# Designing a minibinder for a tegu pyrin domain-containing protein

How can a small helical binder cover exposed hydrocarbon while also satisfying the polar groups scattered through it? That is the chemical problem at this site on a pyrin domain-containing protein from the tegu Salvator merianae, where leucine, valine, proline and tryptophan lie among charged side chains and backbone groups.

Target sequence: MKAPATWLRLCVSMAPLEEKELEKFTRRLRDLPVQQGSERIPGAQLQRATAGETSGLLLCYYGEDYAVQVAEGTLRAAGCALQADWLRQTNSGLQKLGQ

Starting binder: QLSRPMMRLPRRVLRRAAAIRAAEGKEKERLQKRYYPWATRTVRRADRIEAAAALGIELEDEED

Co-folded model of the target and the binder:
């Protein structure tokens, strides 16, 4: 797995979601339009996926940079604005080197 | 096909997230307010470790 910090960031954003919140997230993720030349994440793999599995699928299908954007937008569309805001803040506004 | 390392969530993430999912009302809000600052520190540590590894530098891994 490339980008373990990105995977962790995605997992942490989704891990506190209740089952029905995660289901809403994965349903909206499944229904996203397919990007140019990209494959759609199979709905069967998203059904019953844990936060960790879902994060891995996002990275596998969208890549490190785009996966976070997709996750943020999908969280927000699913009504998980708190998690979407946190994800945006930690991905764009935090220093990755030197505290 | 290929053997690959399995990534596992830290136990503290799993425990804190499970506590939030199980809580309701004010307790859930309290746990959420504590969770995100901690989560920020955790992912930033992972970012630093990953960046250092790309440069061939090893950092101490501190969870706090």
């Amino acid at each position: 797995m490339k980008a373990p910090a990105t995977w962790l960031r995605l997992c942490v954003s989704m891990a506190p979601l209740e089952e029905k919140e995660l289901e809403k997230f994965t349903r909206r993720l499944r229904d996203l339009p397919v990007q140019q030349g990209s494959e759609r994440i199979p709905g069967a793999q998203l059904q019953r996926a844990t936060a960790g599995e879902t994060s891995g699928l996002l990275l596998c299908y969208y890549g490190e940079d785009y996966a976070v954007q997709v996750a943020e937008g999908t969280l927000r569309a699913a009504g998980c604005a708190l998690q979407a805001d946190w994800l945006r803040q930690t991905n764009s506004g935090l220093q990755k080197l030197g505290q | 096909q290929l053997s690959r390392p399995m990534m596992r969530l830290p136990r503290r993430v799993l425990r804190r997230a499970a506590a939030i999912r199980a809580a309701e009302g004010k307790e859930k809000e309290r746990l959420q307010k504590r969770y995100y600052p901690w989560a920020t520190r955790t992912v930033r540590r992972a970012d630093r470790i990953e960046a250092a590894a790309a440069l061939g530098i090893e950092l101490e891994d501190e969870e706090d």

The 64-residue binder meets the target with two helices. Each trial makes one substitution in the reference, the best design so far, which is initially the starting binder. All structures and changes in binding here come from computation, not experiment.

## The tyrosines of helix 2

Trial 1. Quick check on tyrosine 35 to isoleucine: predicted gain, loss, or wash?

Result: Loss. Binder Tyr35 rests against target Val12 and Pro16 and hydrogen-bonds to the Val12 backbone. Isoleucine, shorter and without a hydroxyl, only grazes Pro16. Binder Thr42 picks up target Leu8, but helix 1 loses packing against target Trp7, Leu8 and Val12. Tyrosine stays.

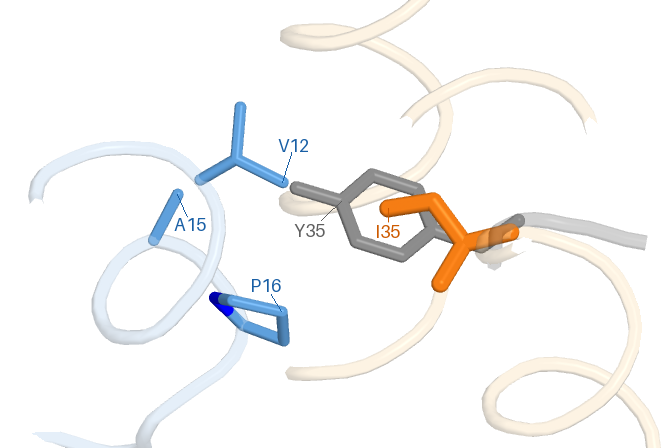
Tyrosine 35 (gray) to isoleucine (orange), with target Val12, Ala15 and Pro16 (blue). Here and below, any dashes link polar atoms that lie close in one sampled model; only those that persist from model to model count as bonds in the text.

Trial 2. Is tyrosine 36 to phenylalanine predicted to help or hurt?

Result: Neither. Both rings lie against target Leu82 and Trp86, and the backbone hydrogen bond to Trp86 survives. The hydrogen bond to target Gln83 disappears, suggesting that the hydroxyl adds little. As with every tie, the reference is kept.

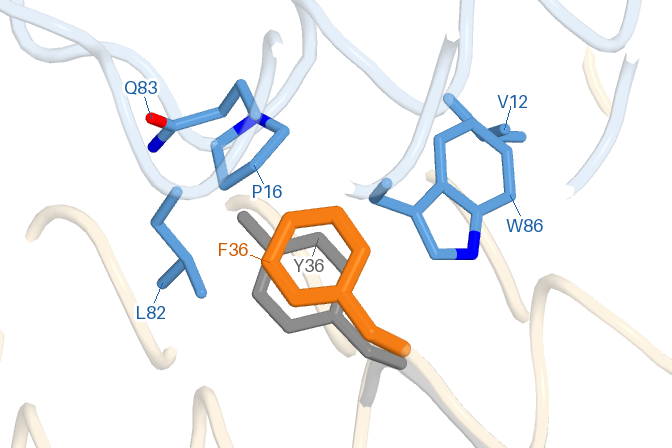
Tyrosine 36 to phenylalanine, with target Leu82, Gln83 and Trp86.

## Along both helices

Trial 3. With arginine 48 to lysine, would the modelled complex be more or less stable?

Result: About equally stable. The positive charge remains, and neither side chain makes lasting contact with the target from this spot on helix 2.

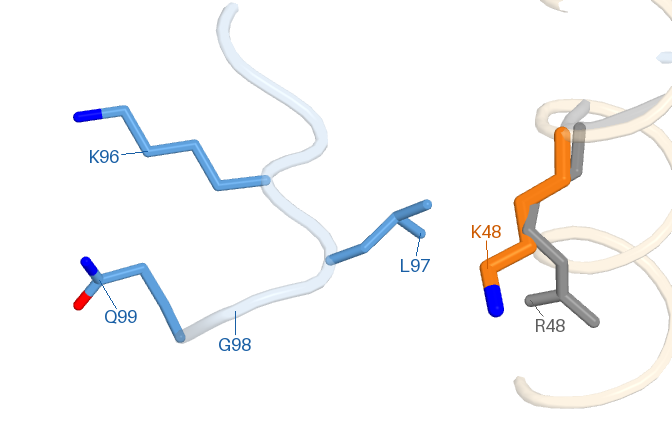
Arginine 48 to lysine, with target Lys96 through Gln99.

Trial 4. Methionine 7 to alanine: is the prediction a gain, a loss, or a wash?

Result: A wash. Binder Met7, on helix 1, leans on target Pro4 and Trp7, whereas alanine merely brushes target Met1 and Trp7. The methionine's packing appears dispensable.

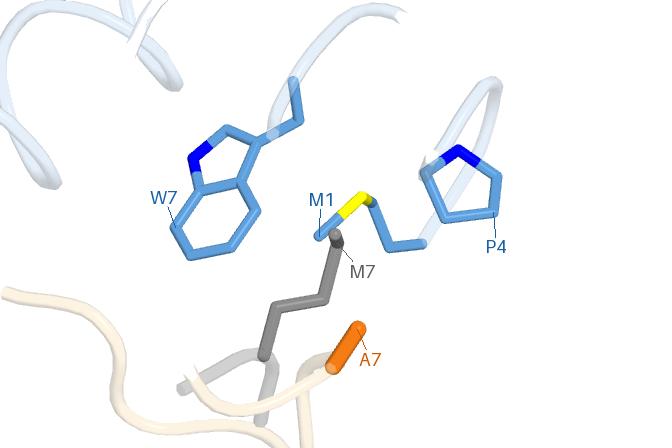
Methionine 7 to alanine, with target Met1, Pro4 and Trp7.

Trial 5. Does alanine 39 to serine help or hurt predicted binding?

Result: It hurts badly. Binder Ala39, on helix 2, sets its methyl group against target Trp86. With serine, no reliable bound arrangement emerges, so there are no new contacts to inspect. Plausibly, the hydroxyl would have to shed water in a nonpolar spot without finding a partner. Alanine stays.

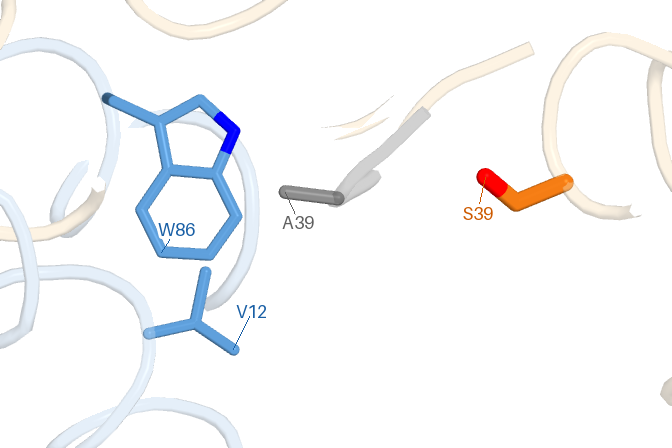
Alanine 39 to serine, with the variant laid onto the earlier design's pose beside target Val12 and Trp86.

Trial 6. If the binder took alanine 46 to isoleucine, should we expect a more or less stable complex?

Result: About equally stable. This helix 2 position trades target Ala5 for Leu8, and binder Tyr36 gains packing on target Gln83. Meanwhile, binder Pro10 loses Leu8, and binder Glu50 loses its hydrogen bond to the Ala5 backbone. These changes may cancel.

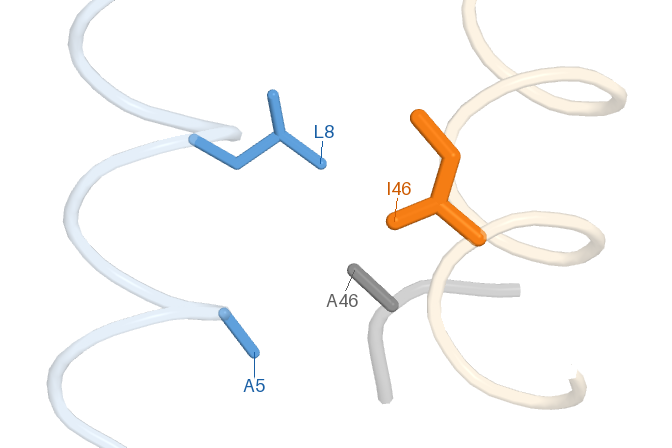
Alanine 46 to isoleucine, with target Ala5 and Leu8.

Trial 7. Quick check on tyrosine 35 to histidine: computed gain, loss, or wash?

Result: A large loss. Histidine hardly reaches target Val12, giving up both the backbone hydrogen bond and the contact with target Pro16. Binder Pro10 and Val13 lose packing, and binder Tyr36 loses its bond to target Gln83. Alongside the isoleucine result, this suggests that neither nonpolar bulk nor a small polar ring replaces tyrosine's reach and hydroxyl. Tyrosine stays.

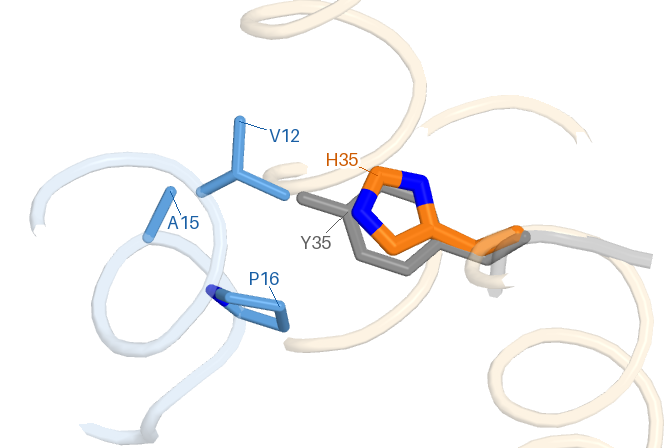
Tyrosine 35 to histidine, with target Val12, Ala15 and Pro16.

Trial 8. In the model, does arginine 48 to alanine help or hurt?

Result: Neither. Position 48 has no persistent target contact before or after, so its length and charge both seem unimportant to the interface.

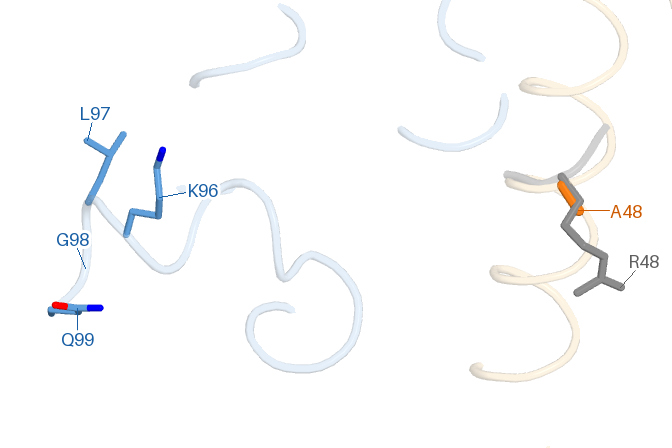
Arginine 48 to alanine, with target Lys96 through Gln99.

Trial 9. Would arginine 44 to lysine make the predicted complex more or less stable?

Result: About equally stable. On helix 2, the arginine skims target Leu94 and the lysine skims target Gln95. One marginal contact replaces another, with the charge unchanged.

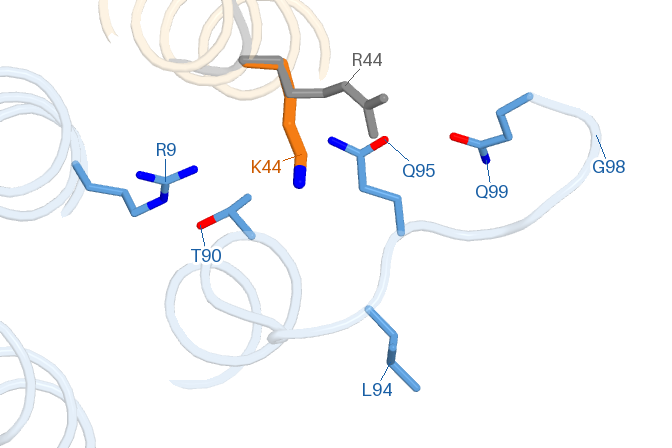
Arginine 44 to lysine, with target Thr90, Leu94 and Gln95.

Trial 10. Aspartate 47 to glutamate: expected gain, loss, or wash?

Result: Gain. Binder Asp47, on helix 2, forms a salt bridge with target Arg9. Glutamate, longer by a methylene, instead lies against target Ala5. That exchange does not clearly explain the improvement, although exposed salt bridges often contribute little and glutamate generally suits helices better. The Glu47 design becomes the reference.

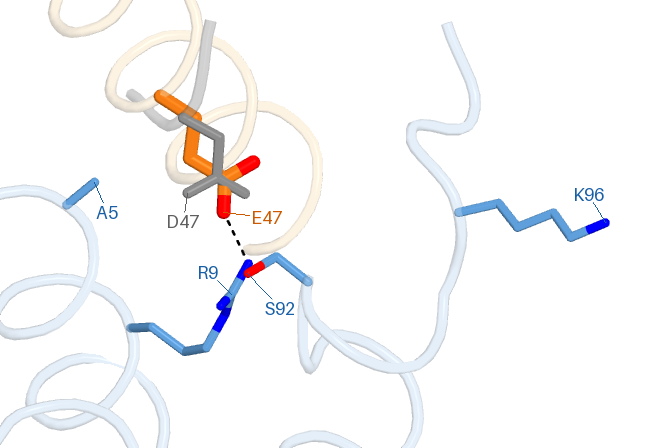
Aspartate 47 to glutamate, with target Ala5 and Arg9.

## Helix 1, and position 44 on helix 2

Trial 11. Is proline 10 to phenylalanine expected to help or hurt?

Result: It helps. In the current reference, binder Pro10 scarcely meets target Leu8. Phenylalanine spreads across target Trp7, Leu8 and Cys11, and binder Leu2 gains contact with Trp7. Binder Leu9 gives up Trp7 and Cys11, and binder Arg21 gives up target Glu18. Better coverage of this nonpolar patch probably outweighs those losses. Phe10 joins Glu47 in the reference.

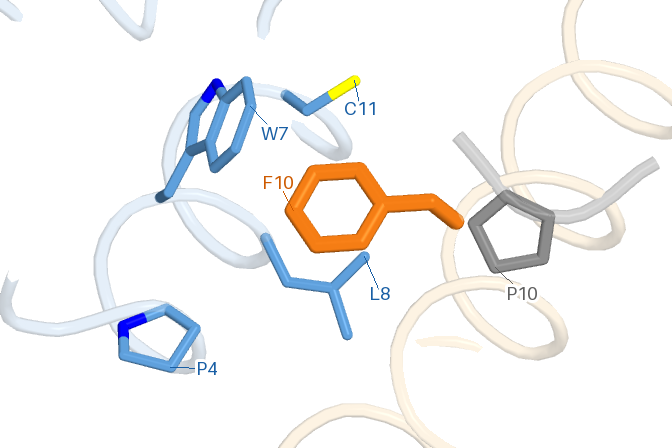
Proline 10 to phenylalanine, with target Trp7, Leu8 and Cys11.

Trial 12. If alanine 17 to glutamate went into the binder, would the computed complex be more or less stable?

Result: Much less stable. Binder Ala17 nestles against target Ala15 and Pro16, while glutamate keeps only Ala15. Binder Ile20 and Arg21 also lose Pro16, and Arg21 loses target Leu17. Bulk or charge could be disturbing this close approach. Alanine stays.

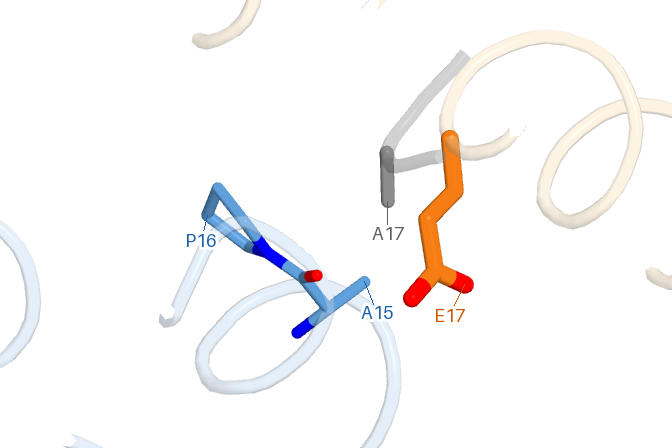
Alanine 17 to glutamate, with target Ala15 and Pro16.

Trial 13. Quick check on arginine 44 to tryptophan: modelled gain, loss, or wash?

Result: Wash. In this reference, binder Arg44 hydrogen-bonds to the backbone of target Thr90. Tryptophan finds no lasting contact, so that bond seems to be worth little.

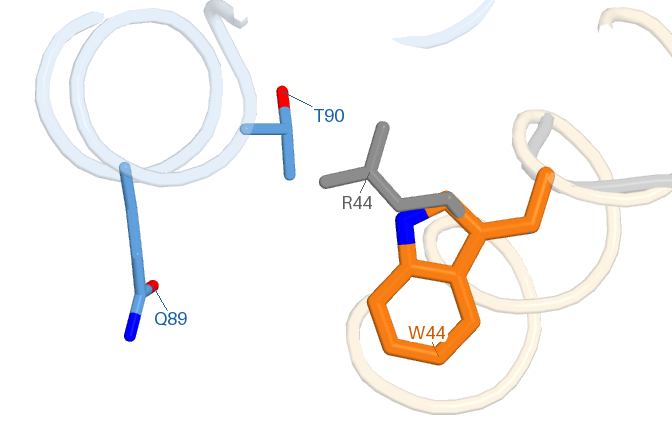
Arginine 44 to tryptophan, with target Gln89 and Thr90.

Trial 14. Does the prediction say that arginine 12 to lysine helps or hurts?

Result: Neither. The substitution preserves the charge, and neither side chain consistently engages the target.

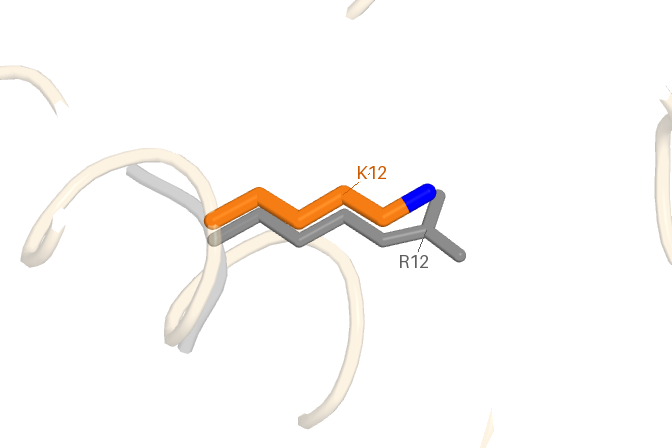
Arginine 12 to lysine, with no target residue close enough to be drawn.

Trial 15. With leucine 14 to tryptophan, is the complex predicted to be more or less stable?

Result: About equally stable. Binder Leu14 lightly touches target Cys11 and Ala15, while tryptophan settles against target Ala15 and Gly52. The contacts do not explain why the fuller packing brings no benefit.

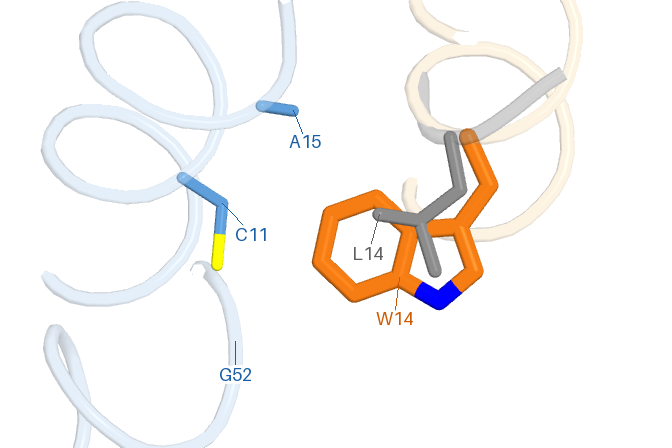
Leucine 14 to tryptophan, with target Cys11, Ala15 and Gly52.

Trial 16. Alanine 17 to leucine: predicted gain, loss, or wash?

Result: A large loss. Leucine keeps target Ala15 but loses Pro16, as does binder Ile20. Binder Val13 leaves target Val12, and binder Leu2 shifts from target Trp7 to Pro4. Since uncharged leucine also fares badly where glutamate does, size is the likely shared problem. Alanine stays.

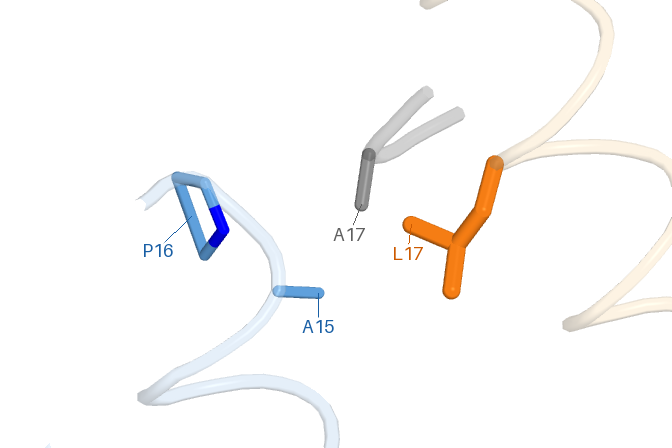
Alanine 17 to leucine, with target Ala15 and Pro16.

Trial 17. Does phenylalanine 10 to tyrosine help or hurt computed binding?

Result: Neither. Both rings cover target Trp7, Leu8 and Cys11, though binder Glu50 loses contact with target Ala3. The hydroxyl appears tolerated but unrewarded, and phenylalanine stays.

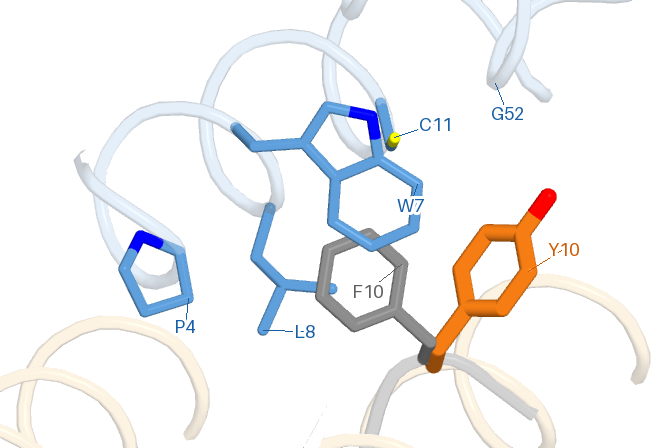
Phenylalanine 10 to tyrosine, with target Trp7, Leu8 and Cys11.

## The whole interface

The best design carries aspartate 47 to glutamate and proline 10 to phenylalanine. It is predicted to bind far better than the starting binder, with a confidently modelled interface.

Final binder: QLSRPMMRLFRRVLRRAAAIRAAEGKEKERLQKRYYPWATRTVRRAERIEAAAALGIELEDEED

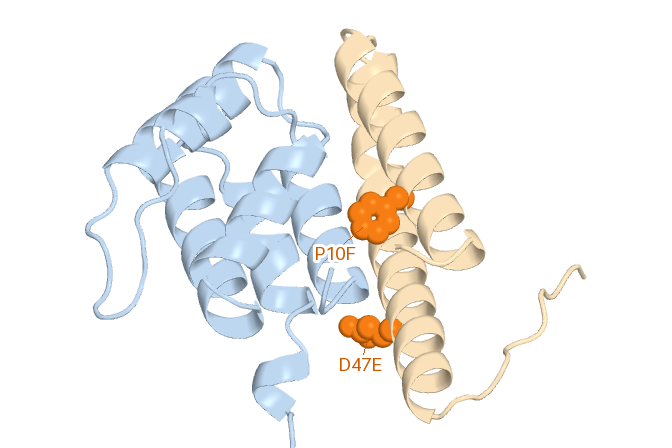
The final complex, with the target in pale blue, the binder in pale orange and the substituted side chains as orange spheres.

The predictions favor an aromatic ring at binder position 10, either phenylalanine or tyrosine, over target Trp7, Leu8 and Cys11. They favor tyrosine at 35, which covers target Val12 and Pro16 while bonding to the Val12 backbone. Alanine is preferred at 17, against target Ala15 and Pro16, and at 39, against target Val12 and Trp86. At 36, either ring tested serves beside Trp86. Glutamate is favored over aspartate at 47, although it holds no steady target contact in the final model.

Binder positions 7, 12, 14, 44, 46 and 48 tolerate the substitutions tried without a predicted gain. Other contacts remain untested, including binder Arg21 with the target Ala15 backbone, binder Lys28 with target Glu18, and binder Thr40 with target Trp86. What the predictions argue against is extra bulk at 17, a hydroxyl at 39, and shorter replacements for the tyrosine at 35.